# A nanobody against a DUF4303 protein

The surface we are looking at is mostly helical, with acidic and amide side chains, small glycines and alanines, and some tyrosines. It belongs to a DUF4303 domain-containing protein from Pectobacteriaceae, and our binder is a 118-residue nanobody.

Here is the target: MINLNIDRVASCFVRQIERAASVFSSHAENREVYAFCLDLDIENGGCRVSWNTQEAFDATLAEYRQQENRHSALDIDSVSGIKYNSGDFSFHLDELDDDDDGLAQALGDIMDQLGALYGEKGAEFYQQYYQSVVEKEIVSCAAGAIRQAQTALARFNQHADFIAFVTLHDADDDRLLSIMRQTVDDALLAKIFS

And here is the starting nanobody: QVQLQESGGGLVQAGGSLRLSCAASGTTFKLNIMGWYRQAPGKERELVAGIGRIGGANYADSVKSRFTISRDNAKNTVYLQMNSLKPEDTAVYYCAAARSYLKGFQYWGQGTQVTVSS

Computed backbone of the complex, before any changes:
């Protein structure tokens, strides 16, 4: 029904990973990188590429602990906790120039095709098709790009427990773990999130 | 915050044409899906046409082939070209903006009246 053009999308994700690796490979802080993330914003045609080092995480945690004036505990170690939440990572790939962002065009084509069915098929069809087809395939595609781009990822000086993963906005922890399993061994996930 | 202002409504004879415009301010227009809705007296508001970030359009069955939605990202403006107008097209037409269809349209204009007389 909708042409996802998965090869085009996959190529865009691989280029994003390669660009992040190129930018960071000679960076002075390239050591003990423990996480790399493709944080998908499919609806808006985007992906935030983020990564973090042990030293940067320690600094972020120290800042949270200094700012904590209330009695609530910090969530550090869960799937959505400070350590693996891409929003708390210190390193991000800068936004591409508008006309060179092949991913935005590729995802935009998909979302416009689905949007073209909205008037005929309605909101329920749109929501179900997005969740069960588009989101699923694009997540799988991004995970495949991570598996394909291991040579590029090796340019990060990795922590022993380094993980590279895909994440989504507004997904619960079970959904996030399910997606992480597409690129991270179950044994390592059990070690990190036990 | 997004502000939407419709214009171009008015009275027209059946078979005639009108072009509605919707100017957007206070947002990054190119990141939004834009839409036109209409509401006739005593009826629920209905989607007339929508347009995606890169120009993919959709239409309600009742207006297909007669109406054309378009956008000009440089002017932060969306248009509805309405041809072959019928008395049943009489309604208040609203411009709307959303990030996607999934969460529904969050931003609405005040509306512009279109009246098609026989």
């Amino acid at each position: 029904m909708i042409n996802l053009n998965i090869d085009r999308v996959a190529s865009c994700f691989v280029r994003q990973i390669e660009r992040a690796a190129s930018v960071f490979s000679s960076h002075a802080e390239n050591r003990e990188v423990y996480a790399f993330c493709l944080d998908l914003d499919i609806e808006n045609g985007g992906c935030r590429v983020s990564w973090n080092t042990q030293e940067a995480f320690d600094a972020t945690l120290a800042e949270y602990r200094q700012q904590e004036n209330r009695h609530s505990a910090l969530d550090i170690d869960s799937v959505s906790g400070i350590k693996y939440n891409s929003g708390d990572f210190s390193f991000h790939l800068d936004e591409l120039d508008d006309d060179d962002d092949g991913l935005a065009q590729a995802l935009g084509d998909i979302m416009d095709q689905l949007g073209a069915l909205y008037g005929e098929k309605g909101a329920e069809f749109y929501q179900q098709y997005y969740q069960s087809v588009v989101e699923k395939e694009i997540v799988s595609c991004a995970a495949g790009a991570i598996r394909q781009a291991q040579t590029a990822l090796a340019r990060f000086n990795q922590h022993a427990d380094f993980i590279a993963f895909v994440t989504l906005h507004d997904a619960d922890d079970d959904r996030l773990l399910s997606i992480m399993r597409q690129t991270v061994d179950d044994a390592l996930l059990a070690k990190i999130f036990s | 915050q997004v502000q939407l202002q419709e214009s171009g409504g008015g009275l027209v004879q059946a078979g005639g044409s009108l072009r509605l415009s919707c100017a957007a301010s206070g947002t990054t227009f190119k990141l939004n899906i834009m839409g036109w809705y209409r509401q006739a007296p005593g009826k629920e508001r209905e989607l007339v046409a929508g347009i995606g970030r890169i120009g993919g359009a959709n239409y309600a069955d009742s207006v297909k082939s007669r109406f054309t939605i378009s956008r000009d990202n440089a002017k932060n403006t969306v248009y509805l070209q309405m041809n072959s107008l019928k008395p049943e097209d009489t309604a208040v037409y609203y411009c709307a903006a959303a990030r996607s269809y999934l969460k529904g349209f969050q931003y609405w204009g005040q509306g512009t009246q279109v009246t098609v007389s026989s």

All structures and binding effects here are a prediction model's presumably reasonable guesses, and none has been measured. Numbering runs sequentially along each chain, without an antibody scheme. Substitutions are always in the nanobody, and each variant is compared with its parent, the best design so far.

## CDR3 and its neighbours

We begin with A57V/R99K, in CDR2 and CDR3. The starting nanobody has no reliable placement, so neither old residue has a known partner. Against the parent, the pair is predicted to leave binding about unchanged. V57 grazes target A116 and K99 rests against target N44, apparently adding little. We keep the parent.

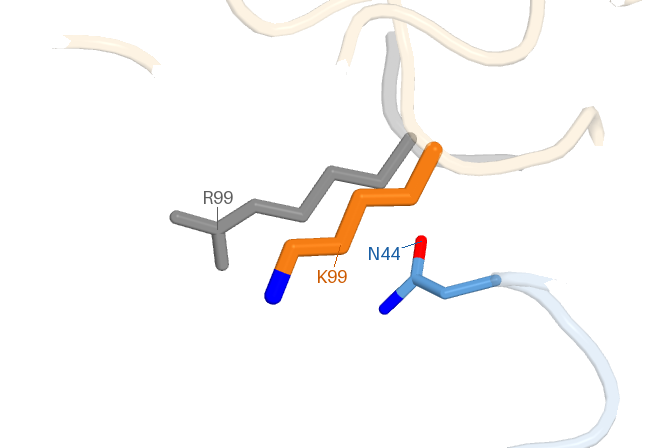
R99K beside target N44, with the old side chain gray, the new one orange and target residues blue. Each close-up shows one of several predicted models, with close polar atoms joined by dashes; some don't hold up in repeat predictions, and the text doesn't count them.

Y101F removes a hydroxyl from CDR3, again with no established contacts. It yields a binder modelled to grip less firmly. The placement stays uncertain, so we cannot say why.

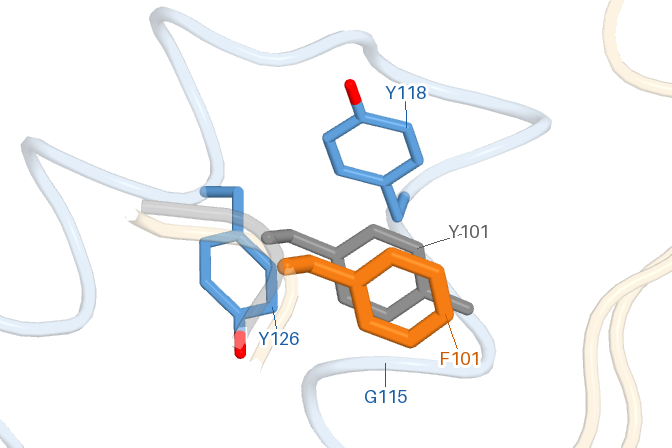
Y101F with target G115, Y118 and Y126.

Next door, L102K trades an unplaced leucine for a positive charge. This variant may well bind less tightly, the prediction says. It too fails to settle, leaving no contacts to explain the loss.

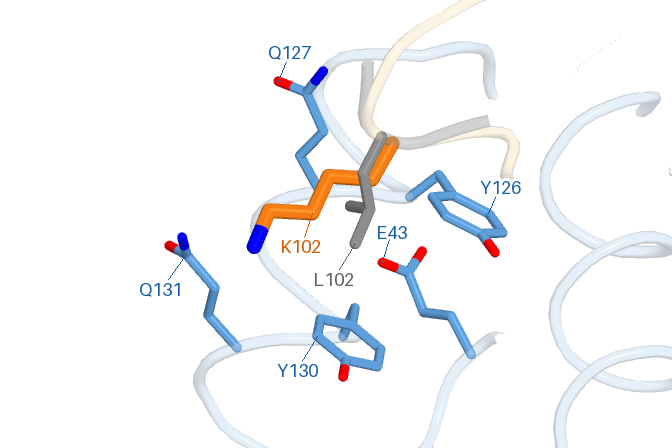
L102K with target E43, Y126, Q127, Y130 and Q131.

R99H replaces the unplaced arginine with a shorter, mostly neutral ring. We get a poorer predicted binder, still without a clear position. Since lysine was tolerated alongside A57V, length or charge may matter here.

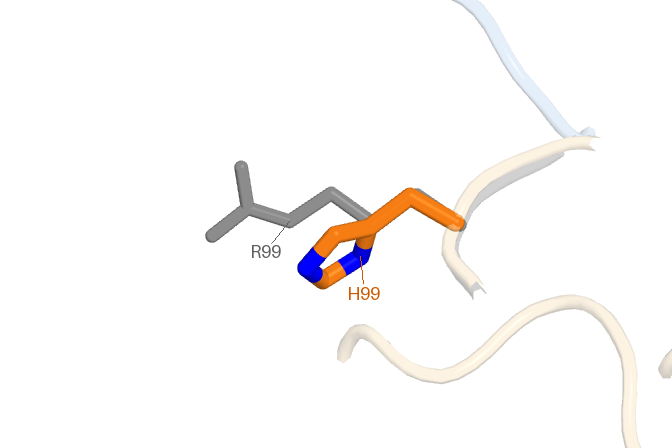
R99H with the old binder laid onto the new pose, where no target residue is close enough to draw.

## CDR2 along the helix, CDR3 at E43

I54N puts an amide in place of a CDR2 isoleucine with no defined partner. The resulting binder is expected to grip more firmly, and it becomes the parent. Now we have an interface. N54 hydrogen-bonds to target D109 and the backbone of Q105, lies against G108, and bonds through its own backbone to D112. An amide can both donate and accept hydrogen bonds, which probably helps fix the loop on this polar helix.

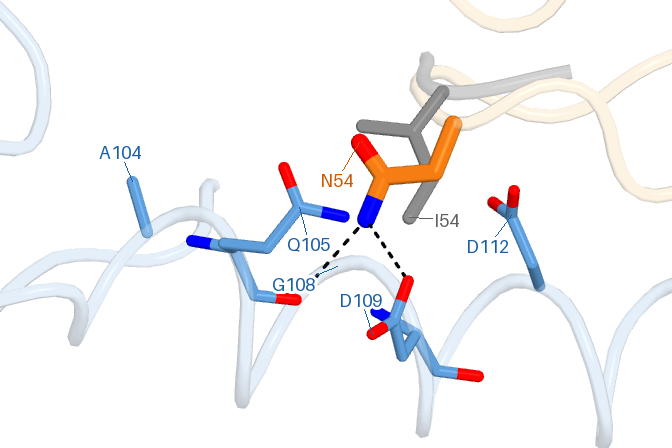
I54N with target Q105, G108, D109 and D112.

Now consider R53L/S100R. In CDR2, R53 bonds to the backbones of target E43 and N44, leans on N44, and gives a backbone bond to D112. In CDR3, S100 touches and hydrogen-bonds to E43. The variant is predicted to bind far less tightly, and the defined placement disappears. Leucine cannot make arginine's side-chain bonds, and arginine may crowd position 100, but we cannot divide the blame.

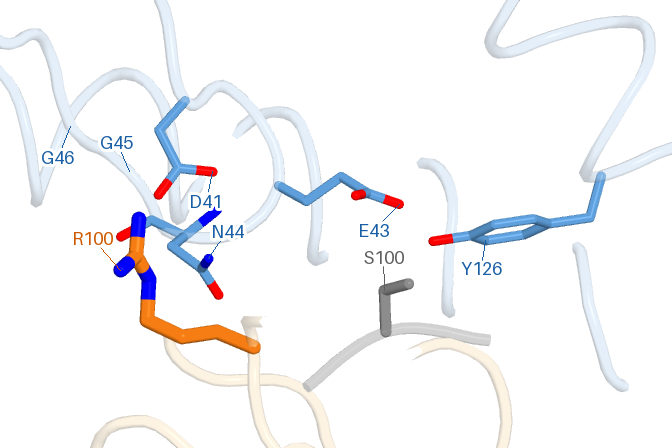
S100R near target E43, N44 and Y126, with the variant laid onto the earlier design's pose.

S100T adds only a methyl group to that serine at target E43. Against the parent, it leaves a poorer predicted binder, with no dependable placement. Perhaps the branch fits awkwardly in the loop as it stands.

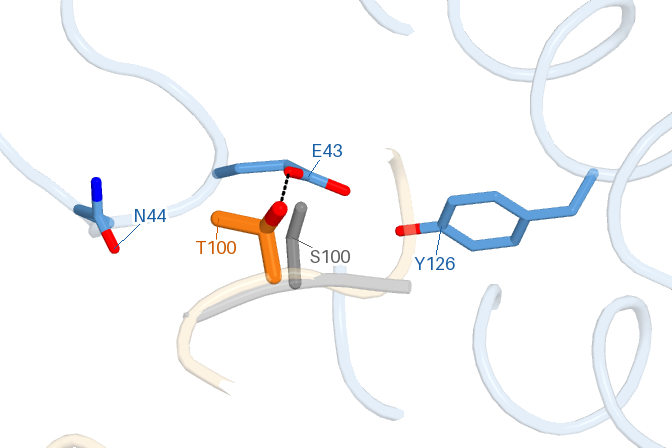
S100T with target E43, N44 and Y126.

N58F changes a CDR2 asparagine that bonds to the backbone of target G115 and touches A116. The modelled grip is firmer, and we carry F58 forward. Its ring lies across target G115, A116 and G119, whose minimal side chains probably leave a flat bed for it. Elsewhere, framework L47 reaches target G119, F105 meets Y118, and the Y101 backbone bonds to E43, while R53 loses its bond to the N44 backbone.

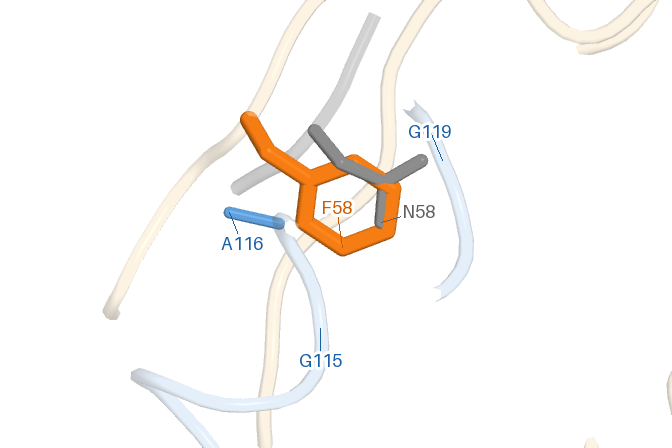
N58F with target G115, A116 and G119.

## Around the target's acidic residues

R53N shortens the arginine that reaches target E43 and N44 while its backbone holds D112. Taken alone, it is predicted to bind far less tightly. The nanobody no longer settles, suggesting that a short, neutral amide cannot stand in for arginine.

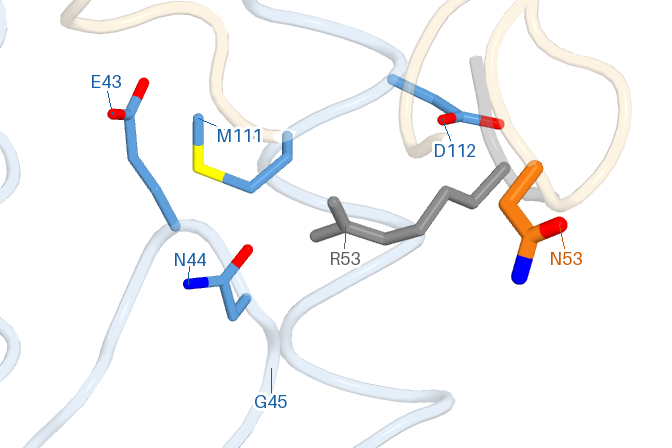
R53N near target E43, N44 and D112, with the variant laid onto the earlier design's pose.

N54D makes an acid of the amide that contacts target Q105, G108, D109 and D112. The computed result is a far poorer binder with no reliable placement. Aspartate keeps the shape but loses the side-chain donor, and D109 and D112 probably repel it.

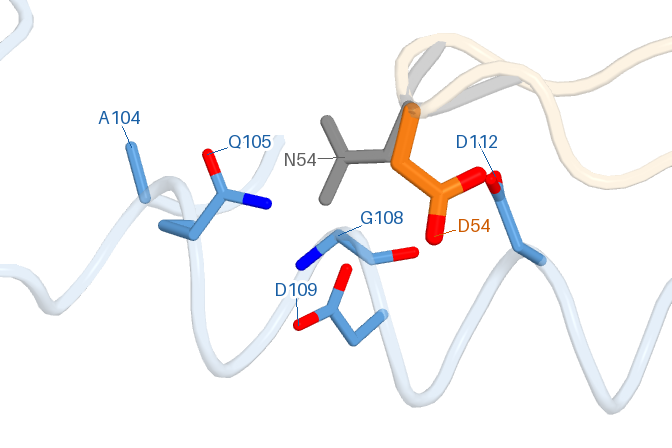
N54D near target Q105, G108, D109 and D112, with the variant laid onto the earlier design's pose.

Over in CDR1, K30R alters a lysine that forms a salt bridge with target D98. The modelled grip is about as firm as before, so the parent stays. R30 finds no lasting partner, which suggests the bridge contributes little.

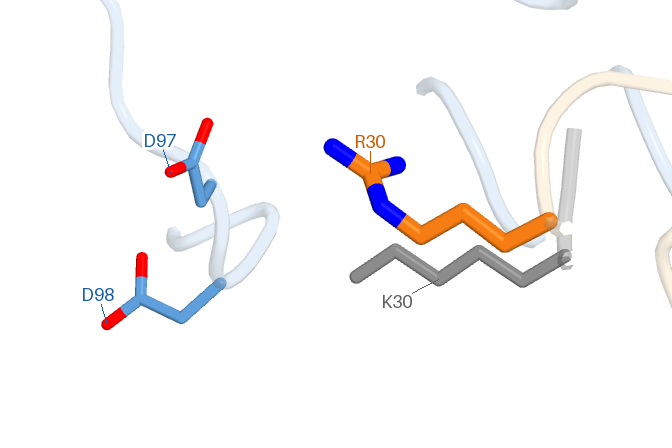
K30R with target D97 and D98.

R53E reverses the charge on the arginine at target E43 and N44. This variant is expected to bind far less tightly, and its position becomes uncertain. Glutamate cannot donate to a backbone carbonyl, and it likely clashes electrostatically with the nearby acids.

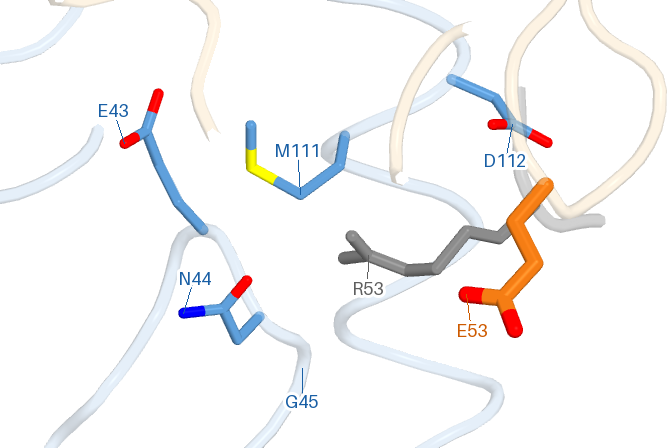
R53E with target E43, N44 and D112.

R53K/F105R keeps the charge at that same site and replaces a CDR3 ring lying against target Y118. Together they leave a far poorer predicted binder. K53 still bonds to target E43, N44 and D112, but R105 finds no stable contact. L47 also leaves target G119, and Y101 loses its bond to E43. The missing ring is a plausible cause, though neither substitution is tested alone.

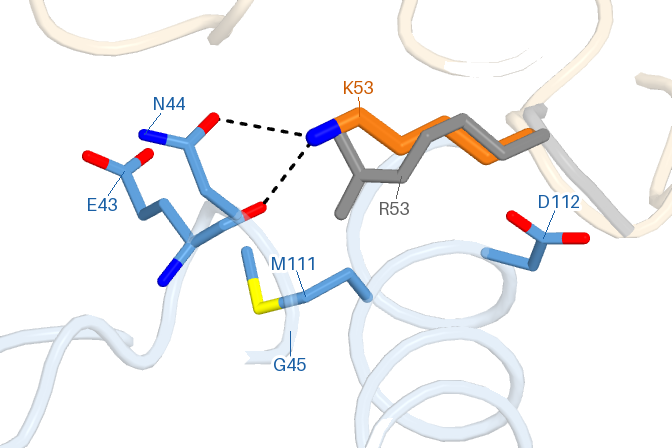
R53K with target E43, N44 and D112.

N54L offers a hydrocarbon in place of the amide bonded to target Q105 and D109. The binder's computed grip is less firm. Leucine sits against target G108, D109 and D112 and keeps the backbone bond to D112, but the side-chain bonds are gone. With isoleucine and aspartate also trailing asparagine, the site seems to favor a neutral donor.

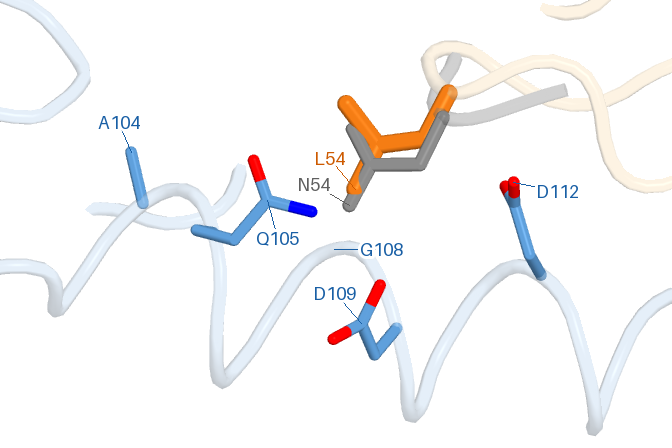
N54L with target Q105, G108, D109 and D112.

## The E43 and Q127 side of the interface

L102F enlarges a leucine that nestles among target E43, Y126, Q127 and Y130 and bonds through its backbone to E43. Predicted binding is less tight. The ring touches the same residues, but the backbone bond moves to Q127, and Y101 loses its bond to E43. The extra bulk may be nudging the loop.

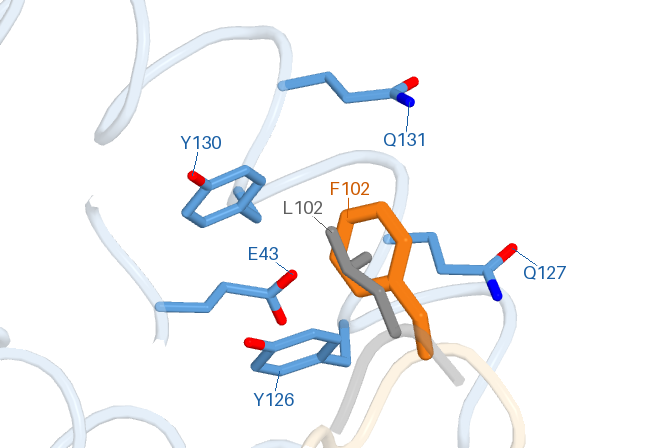
L102F with target E43, Y126, Q127 and Y130.

R53S trims the arginine at target E43 and N44 to a small hydroxyl. Against the parent, we have a far poorer predicted binder that cannot be placed reliably. Serine presumably lacks both the reach and the charge.

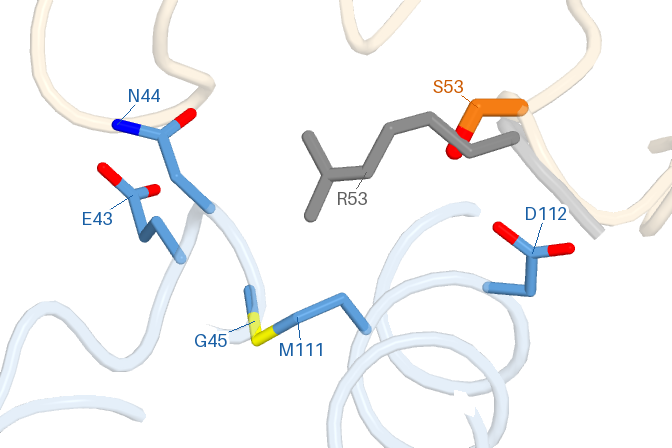
R53S with target E43, N44 and D112.

S100T/L102S changes both the serine bonded to target E43 and the leucine among E43, Y126, Q127 and Y130. The pair yields a binder modelled to grip more firmly, and we keep both. T100 touches E43 without a hydrogen bond, while S102 retains the backbone bond and adds side-chain bonds to E43 and Q127. R53 regains the target N44 backbone, and Y101 gives up its bond to E43. S100T alone hurt an earlier parent, so S102 may be compensating, but without L102S alone we cannot assign credit.

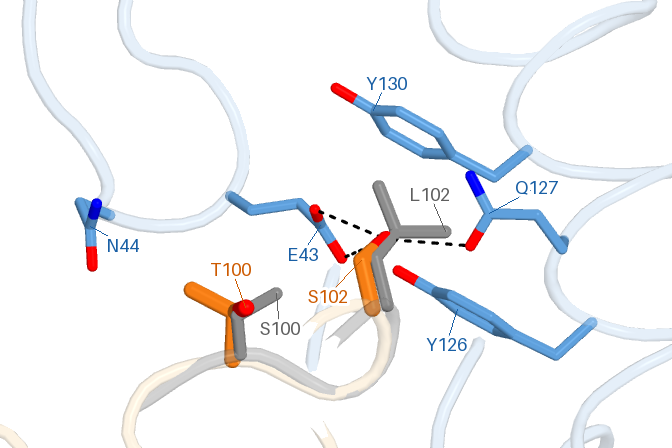
S100T/L102S with target E43, N44, Y126, Q127 and Y130.

## What this target wants

The best design overall is I54N/N58F/S100T/L102S: QVQLQESGGGLVQAGGSLRLSCAASGTTFKLNIMGWYRQAPGKERELVAGIGRNGGAFYADSVKSRFTISRDNAKNTVYLQMNSLKPEDTAVYYCAAARTYSKGFQYWGQGTQVTVSS

It is predicted to bind far better than the start, with moderate confidence in the interface.

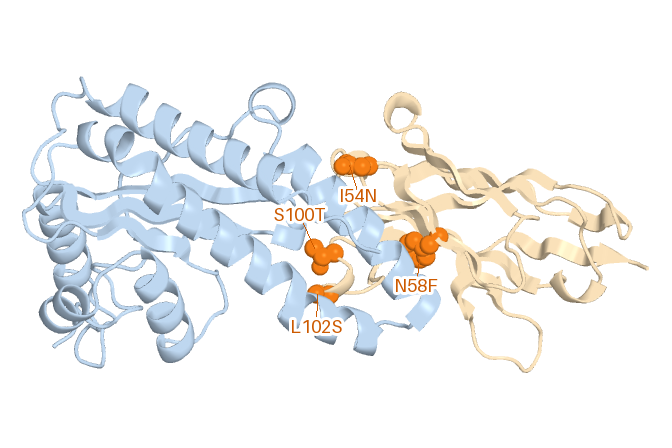
The whole final complex, with the target pale blue, the binder pale orange and side chains that differ from the start as orange spheres.

In CDR2, the predictions favor arginine at 53 to reach target N44, and a neutral amide at 54 for Q105 and D109. The backbone of nanobody residues 53 through 56 gathers around target D112. At 58, they favor an aromatic ring over target G115, A116 and G119, with L47 alongside.

In CDR3, they favor keeping R99, which bonds to target N44, and the rings of Y101 and F105, which meet target Y118. Y101 also covers target G115 and Y126. Near target E43 and Q127, they favor small hydroxyl side chains, with threonine at 100 paired with serine at 102.

They argue against acids at 53 or 54, short replacements for R53, a hydrocarbon at 54, and lysine or phenylalanine at 102. The modelled preference is for hydrogen-bond donors facing the target's acids and backbone, and rings on its flat, nonpolar patches.